# Replacements at the interface of a RimM minibinder

The starting design was a helical minibinder of 67 residues, modelled with its first and third helices against the ribosome maturation factor RimM. All structures and outcomes here were computed predictions, not measurements.

Target: MDDSSSINVGRILGPHGLWGALRIEVYTDVPHRFDVGNTLYIGAYPYQVSECSTSNAGHVTLSFHGITTQSQARTLIDQWITVPASEVPELPPGEFYHFQLLDLRVLTEEGEELGTVSDILETGSNDVYVVTGGSGEILIPALADVVKDIDLEKGVMLVSLPDGLR

Starting design: SMTPAFRRLIGWALSQLPEEHRREMEELIRRFGNIPAWDIVGTILGVPNGDPSAIDRFERRIEEAAR

The two are predicted to dock like this:
Amino acid sequence: MDDSSSINVGRILGPHGLWGALRIEVYTDVPHRFDVGNTLYIGAYPYQVSECSTSNAGHVTLSFHGITTQSQARTLIDQWITVPASEVPELPPGEFYHFQLLDLRVLTEEGEELGTVSDILETGSNDVYVVTGGSGEILIPALADVVKDIDLEKGVMLVSLPDGLR
Amino acid sequence: SMTPAFRRLIGWALSQLPEEHRREMEELIRRFGNIPAWDIVGTILGVPNGDPSAIDRFERRIEEAAR
Repeated sequence: MDDSSSINVGRILGPHGLWGALRIEVYTDVPHRFDVGNTLYIGAYPYQVSECSTSNAGHVTLSFHGITTQSQARTLIDQWITVPASEVPELPPGEFYHFQLLDLRVLTEEGEELGTVSDILETGSNDVYVVTGGSGEILIPALADVVKDIDLEKGVMLVSLPDGLR
Repeated sequence: SMTPAFRRLIGWALSQLPEEHRREMEELIRRFGNIPAWDIVGTILGVPNGDPSAIDRFERRIEEAAR
């Protein structure tokens, strides 16, 4: 785990209203991430959430202490809202955040090293792991029959790779 | 553009579908040449998991995007 990394939790799309509220594209499934009182980062600077609202369509609007005008909000368009990796809540057993899976060594059940996880593609159903650094790029679907085990302590993803994927 | 690894994944995923669904997906892919590769894979992987409407939703999305 890279302790110095920041995790993107949202992207600022633009101002909402006249008083510095921000329209947010959400990049996290962590509950309560945007609750009032939480500290989040925009660039290198910490800000505390002063208001949060979610519409029926699932859109998120945030206000932060110290960001109170539309002019201030406009300067933040396209910036990322982040948290330190150390502040990410623990998931239930068997569930993993994408940042936990990056750089894992990917091994077959026979012990062949296929490479490391370099990217994760979200498909709307099962994720796909991009594995590079071996003999070639391999895309591995996150299916129970294919991904047999994930061991974060050893830094290993164990797969039963179908023949057509390499 | 689509990498060789992505073509392999699509080919494998199509091979896991019942023949009727495979033909449907192959026809949609040929008909709509500008489909993002991840939408293709996500749809195909959804069908084996018991979502028979995944292909219909995919077709609707690509028709809307083509307008």

On binder helix 1, L9 sat among target V128, L139, P141 and L165, while W12 covered target P141, L143, P162 and L165. Binder A5 lay against target E137 and L139, and F6 against target L121 and L139. Binder R8 hydrogen-bonded to the backbone of target E137 and rested on target R166. On helix 3, L45 touched target P141, and the backbone of G42 hydrogen-bonded to target S125.

Each trial made replacements in the running best binder, initially the starting design, and was compared with it.

## The beginning of helix 1

In trial 1, R8G likely disfavored complex formation. The variant could not be placed reliably on the target, so its contacts were unknown. Glycine removes the side chain that reached target E137 and R166 and also tends to loosen helices, and either effect could have mattered.

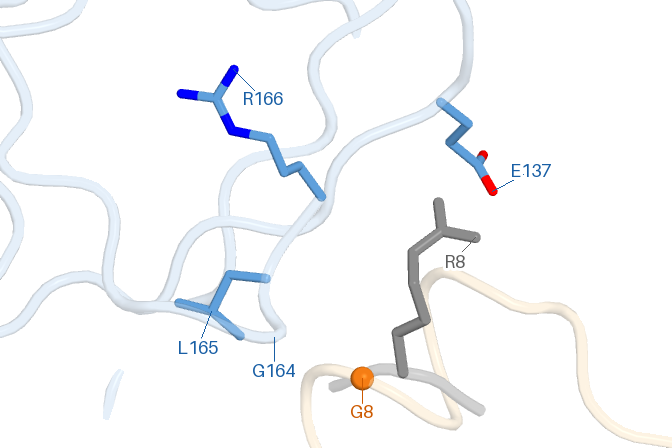
R8G beside target E137, G164, L165 and R166, with the old side chain in gray, the new residue in orange and the target in blue. Only one of the repeated predictions is pictured each time, with dashes for its possible hydrogen bonds; a bond that most other predictions lack is treated as absent in the text.

Trial 2, T3N, left predicted affinity about flat. In the binder's opening loop, threonine had only grazed target E137, whereas asparagine hydrogen-bonded to it. A backbone hydrogen bond also appeared between binder L45 and target N126. Such bonds may do little more than replace bonds to water, and T3N was not kept.

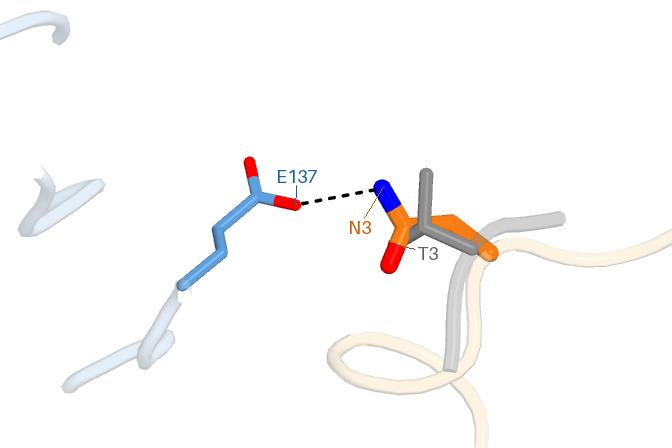
T3N beside target E137.

With A5V in trial 3, the binder was predicted to bind less readily. Valine met target E137 and L139 as alanine had, but binder R8 lost its bond to the E137 backbone. The branched side chain may have crowded that arrangement.

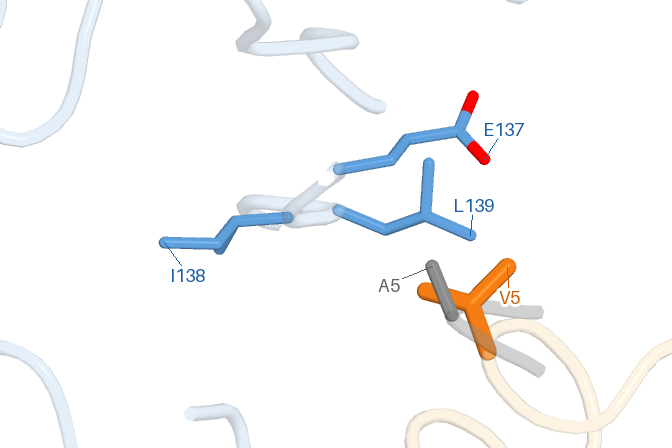
A5V with target E137, I138 and L139.

## The contact faces of helices 1 and 3

In trial 4, L45I likely left complex formation unaffected. Isoleucine lay against target N126 and L143 instead of P141, and binder W38 reached target T123. Meanwhile binder F6 left target L121, and G42 lost its bond to target S125. The gains and losses may have cancelled, and leucine stayed.

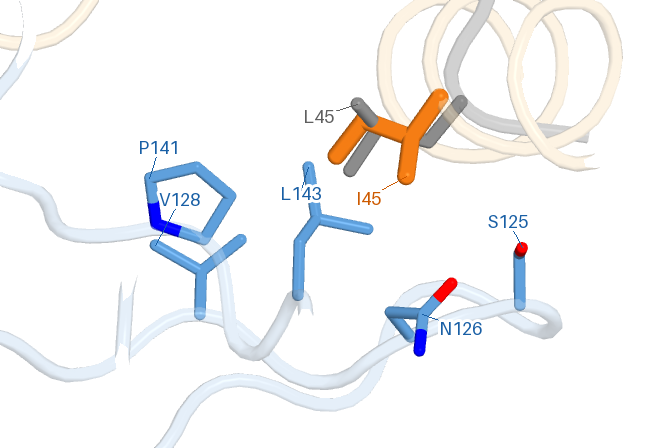
L45I among target S125, N126, V128, P141 and L143.

Trial 5, R8N/L45D, brought predicted affinity down. Asparagine touched target L165 but lacked arginine's contacts with E137 and R166. Aspartate sat against target L143 instead of P141, and binder W38 again met target T123. Either the lost hydrogen bond or a charge beside a nonpolar residue could have been responsible.

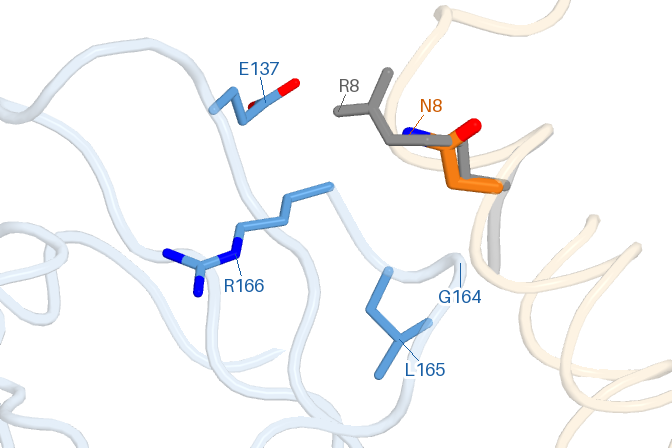
R8N with target E137, G164, L165 and R166.

Carrying R8Q/G42S in trial 6, the binder was expected to bind less readily. Both positions had supplied hydrogen bonds, to target E137 and S125 respectively. No dependable bound arrangement emerged, so contacts could not explain the decline.

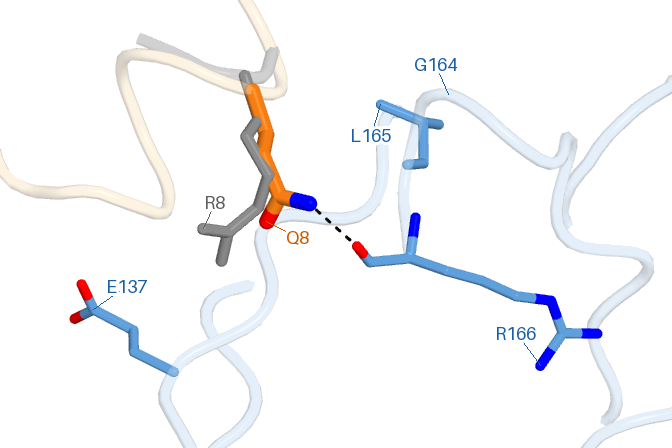
R8Q with target E137, G164, L165 and R166.

In trial 7, L9W likely disfavored complex formation. Leucine had nestled among target V128, L139, P141 and L165, whereas the variant's placement was uncertain. Tryptophan's large, rigid ring was probably too much for that hydrophobic pocket.

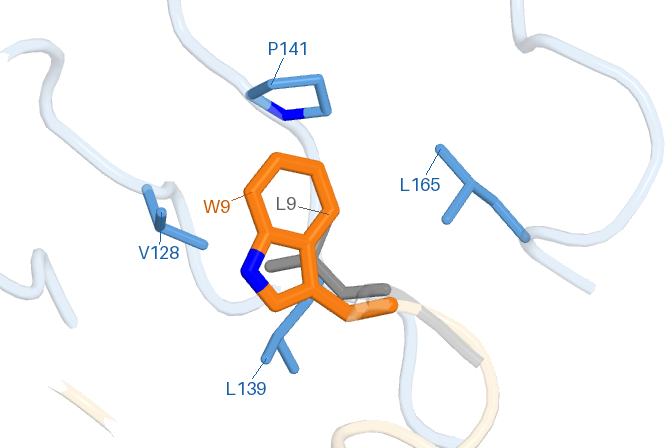
L9W among target V128, L139, P141 and L165.

Trial 8, P48I, sent predicted affinity sharply up and became the running best. Neither residue held a lasting contact with the target, so the effect appeared to be indirect. Proline lacks the backbone NH that helices use for hydrogen bonding, and removing it may have let helix 3 settle better. Binder W38 gained target T123 and L45 gained target N126 and L143, although G42 lost its bond to target S125.

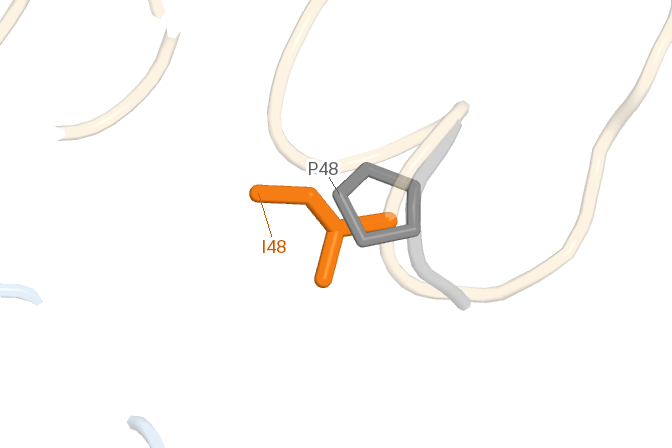
P48I, with no target residue near enough to draw.

With F6M/W38I in trial 9, the binder was predicted to bind more readily, and both replacements were carried forward. Methionine kept target L139 but gave up L121, while isoleucine kept target T123 and picked up L121. That hydrophobic contact thus passed from helix 1 to helix 3. Binder W12 also reached target V146, and the backbone of G46 bonded to target S125. Neither replacement could be credited alone.

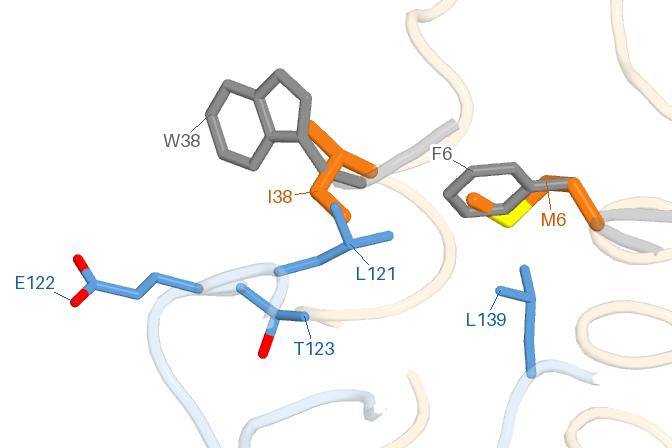
F6M/W38I with target L121, E122, T123 and L139.

In trial 10, A5Q/L45A likely disfavored complex formation. Glutamine kept target L139 but not E137, and the short alanine kept target N126 but not P141 or L143. Binder R8 touched target G164 and lost its bond to E137, and binder G46 lost its bond to target S125. Both crowding on helix 1 and thinner packing on helix 3 were plausible causes.

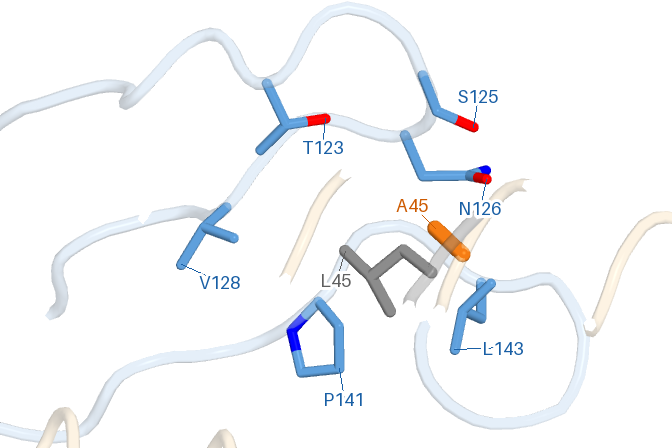
L45A with nearby target residues including N126, P141 and L143.

Trial 11, L45H, lowered predicted affinity. Histidine still touched target N126 and P141 and added a hydrogen bond to the N126 backbone. However, it no longer reached target L143, and the bond from binder G46 to target S125 disappeared. The new polar contact apparently did not make up for leucine's fit.

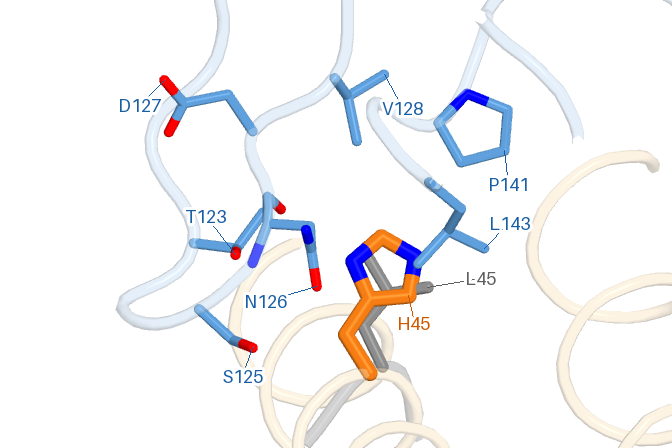
L45H with nearby target residues including S125, N126, P141 and L143.

With A5F in trial 12, the binder was expected to bind less readily. Phenylalanine retained target E137 and L139, but binder R8 again lost its backbone bond to E137 while gaining target G164. The same bond had gone with valine and in the glutamine variant, suggesting that a small residue at binder position 5 left room for the arginine.

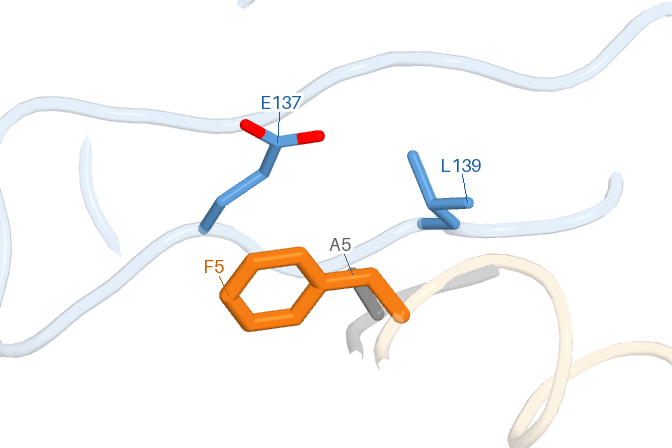
A5F against target E137 and L139.

## Around the target's S125 loop and E137

In trial 13, G46K likely favored complex formation, and it joined the running best. Lysine rested against target S125, replacing glycine's backbone hydrogen bond. Binder W12 lost target V146 and L45 lost target P141, so contacts alone did not readily explain the gain. Lysine suits helices better than glycine does and may have steadied helix 3.

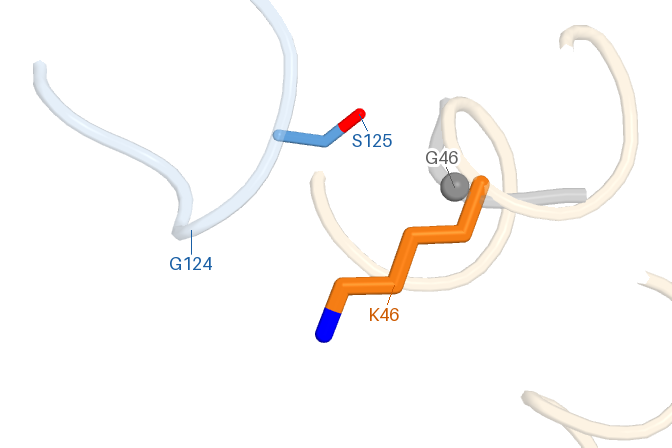
G46K beside target G124 and S125.

Trial 14, I38Q/L45E, sent predicted affinity steeply down. Glutamine kept target T123 but lost L121, while glutamate left target L143 and hydrogen-bonded to S125 and N126. Binder T3 gained a bond to target E137, and R8 touched target G164 and bonded to the L165 backbone. However, binder A5 lost target L139, K46 lost target S125, and N49 lost a hydrogen bond to target N126. The new bonds seemingly could not repay the lost packing, though each replacement's share was unresolved.

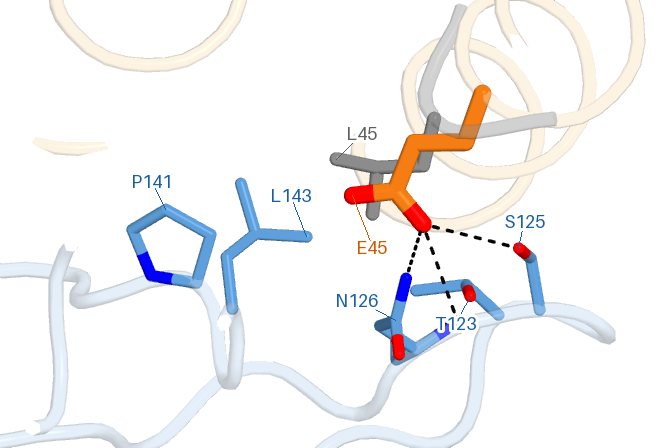
L45E among target T123, S125, N126, P141 and L143.

With I38R in trial 15, the binder was predicted to bind about as before, so isoleucine stayed. It had packed against target L121 and T123, whereas arginine only brushed these and E122. Binder R8 gained target G164. Close packing at position 38 thus seemed dispensable, which cast suspicion on L45E in the previous trial.

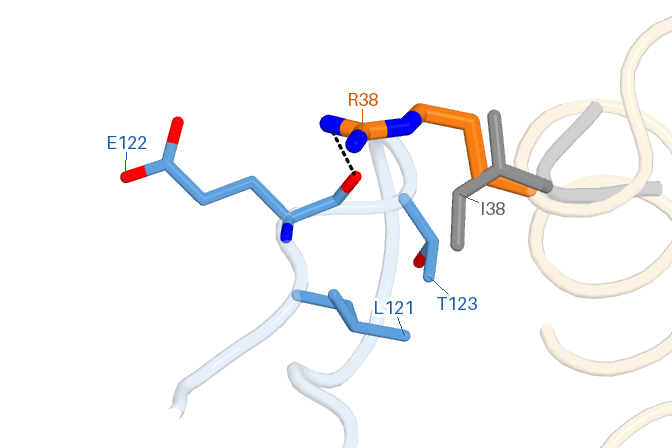
I38R near target L121, E122 and T123.

In trial 16, A5K/R8Y likely disfavored complex formation by a wide margin. Lysine kept target E137 and L139 and bonded to the backbones of E137 and R166. Tyrosine merely skimmed target G164, L165 and R166, where arginine had packed against the latter two and bonded to E137. Lysine's bonds apparently could not stand in for the original pair, but either replacement could have contributed.

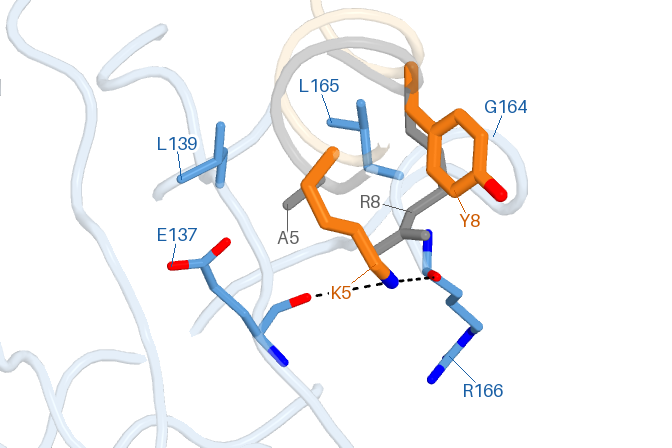
A5K/R8Y with target E137, L139, G164, L165 and R166.

Trial 17, I35A/I38L, left predicted affinity roughly level and was not kept. Binder position 35, in a loop, made no persistent target contact with either residue. Leucine kept target L121 but not T123, and binder W12 regained target V146. Position 38 again looked tolerant.

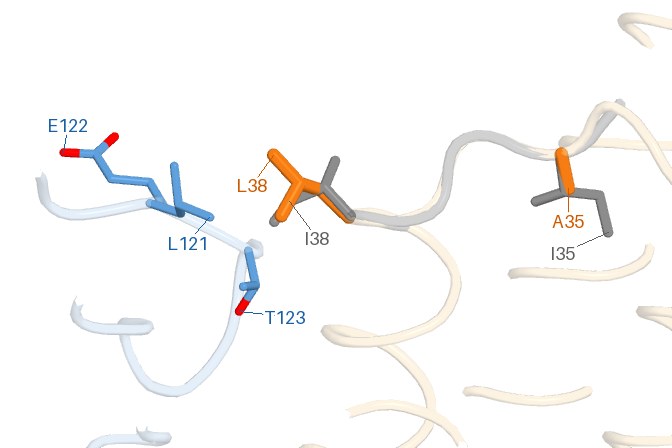
I35A/I38L with target L121, E122 and T123.

With L45N in trial 18, the binder was predicted to bind far less readily. Leucine had packed against target N126 and L143, whereas asparagine made only glancing contact with these, T123 and S125. Because the two side chains have similar shapes, the result suggested that leucine's hydrophobic character mattered.

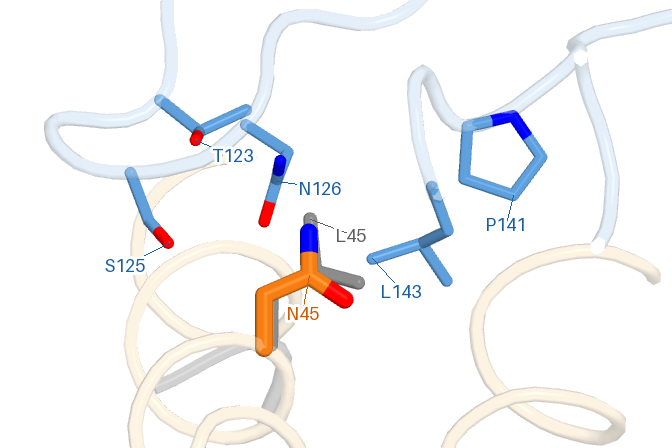
L45N among target T123, S125, N126, P141 and L143.

## The whole interface

The best design overall was that of trial 13, carrying F6M/W38I/G46K/P48I. It ranked far above the start, with a confidently predicted interface.

Final design: SMTPAMRRLIGWALSQLPEEHRREMEELIRRFGNIPAIDIVGTILKVINGDPSAIDRFERRIEEAAR

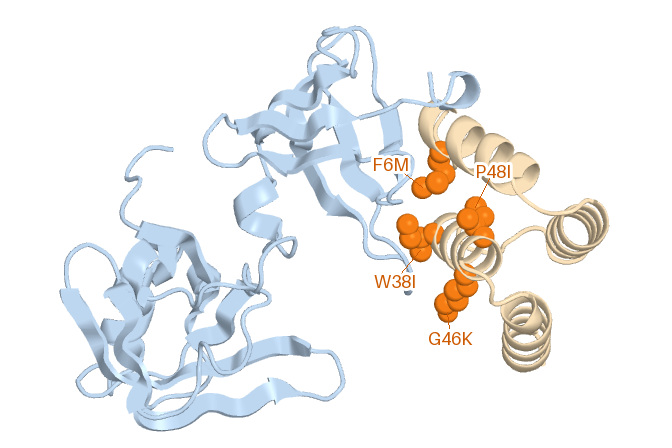
The final complex, with the target in pale blue, the binder in pale orange and the side chains that differ from the start as orange spheres.

On binder helix 1, the predictions favored a small alanine at 5, an arginine at 8 reaching the target's E137 backbone, and leucine rather than tryptophan at 9 in the hydrophobic pocket. Binder M6 and the untested W12 completed that nonpolar face.

On helix 3, they favored a branched hydrophobic residue at 45, leucine or isoleucine, against target N126 and L143. They also preferred lysine to glycine at 46 and, strongly, isoleucine to proline at 48, plausibly for a steadier helix. Binder N49 bonded to target N126, and position 38 accepted isoleucine, leucine or arginine.

The predictions argued against adding bulk at 5 or 9, giving up the arginine at 8, or putting a polar or charged residue at 45, even one that made new hydrogen bonds.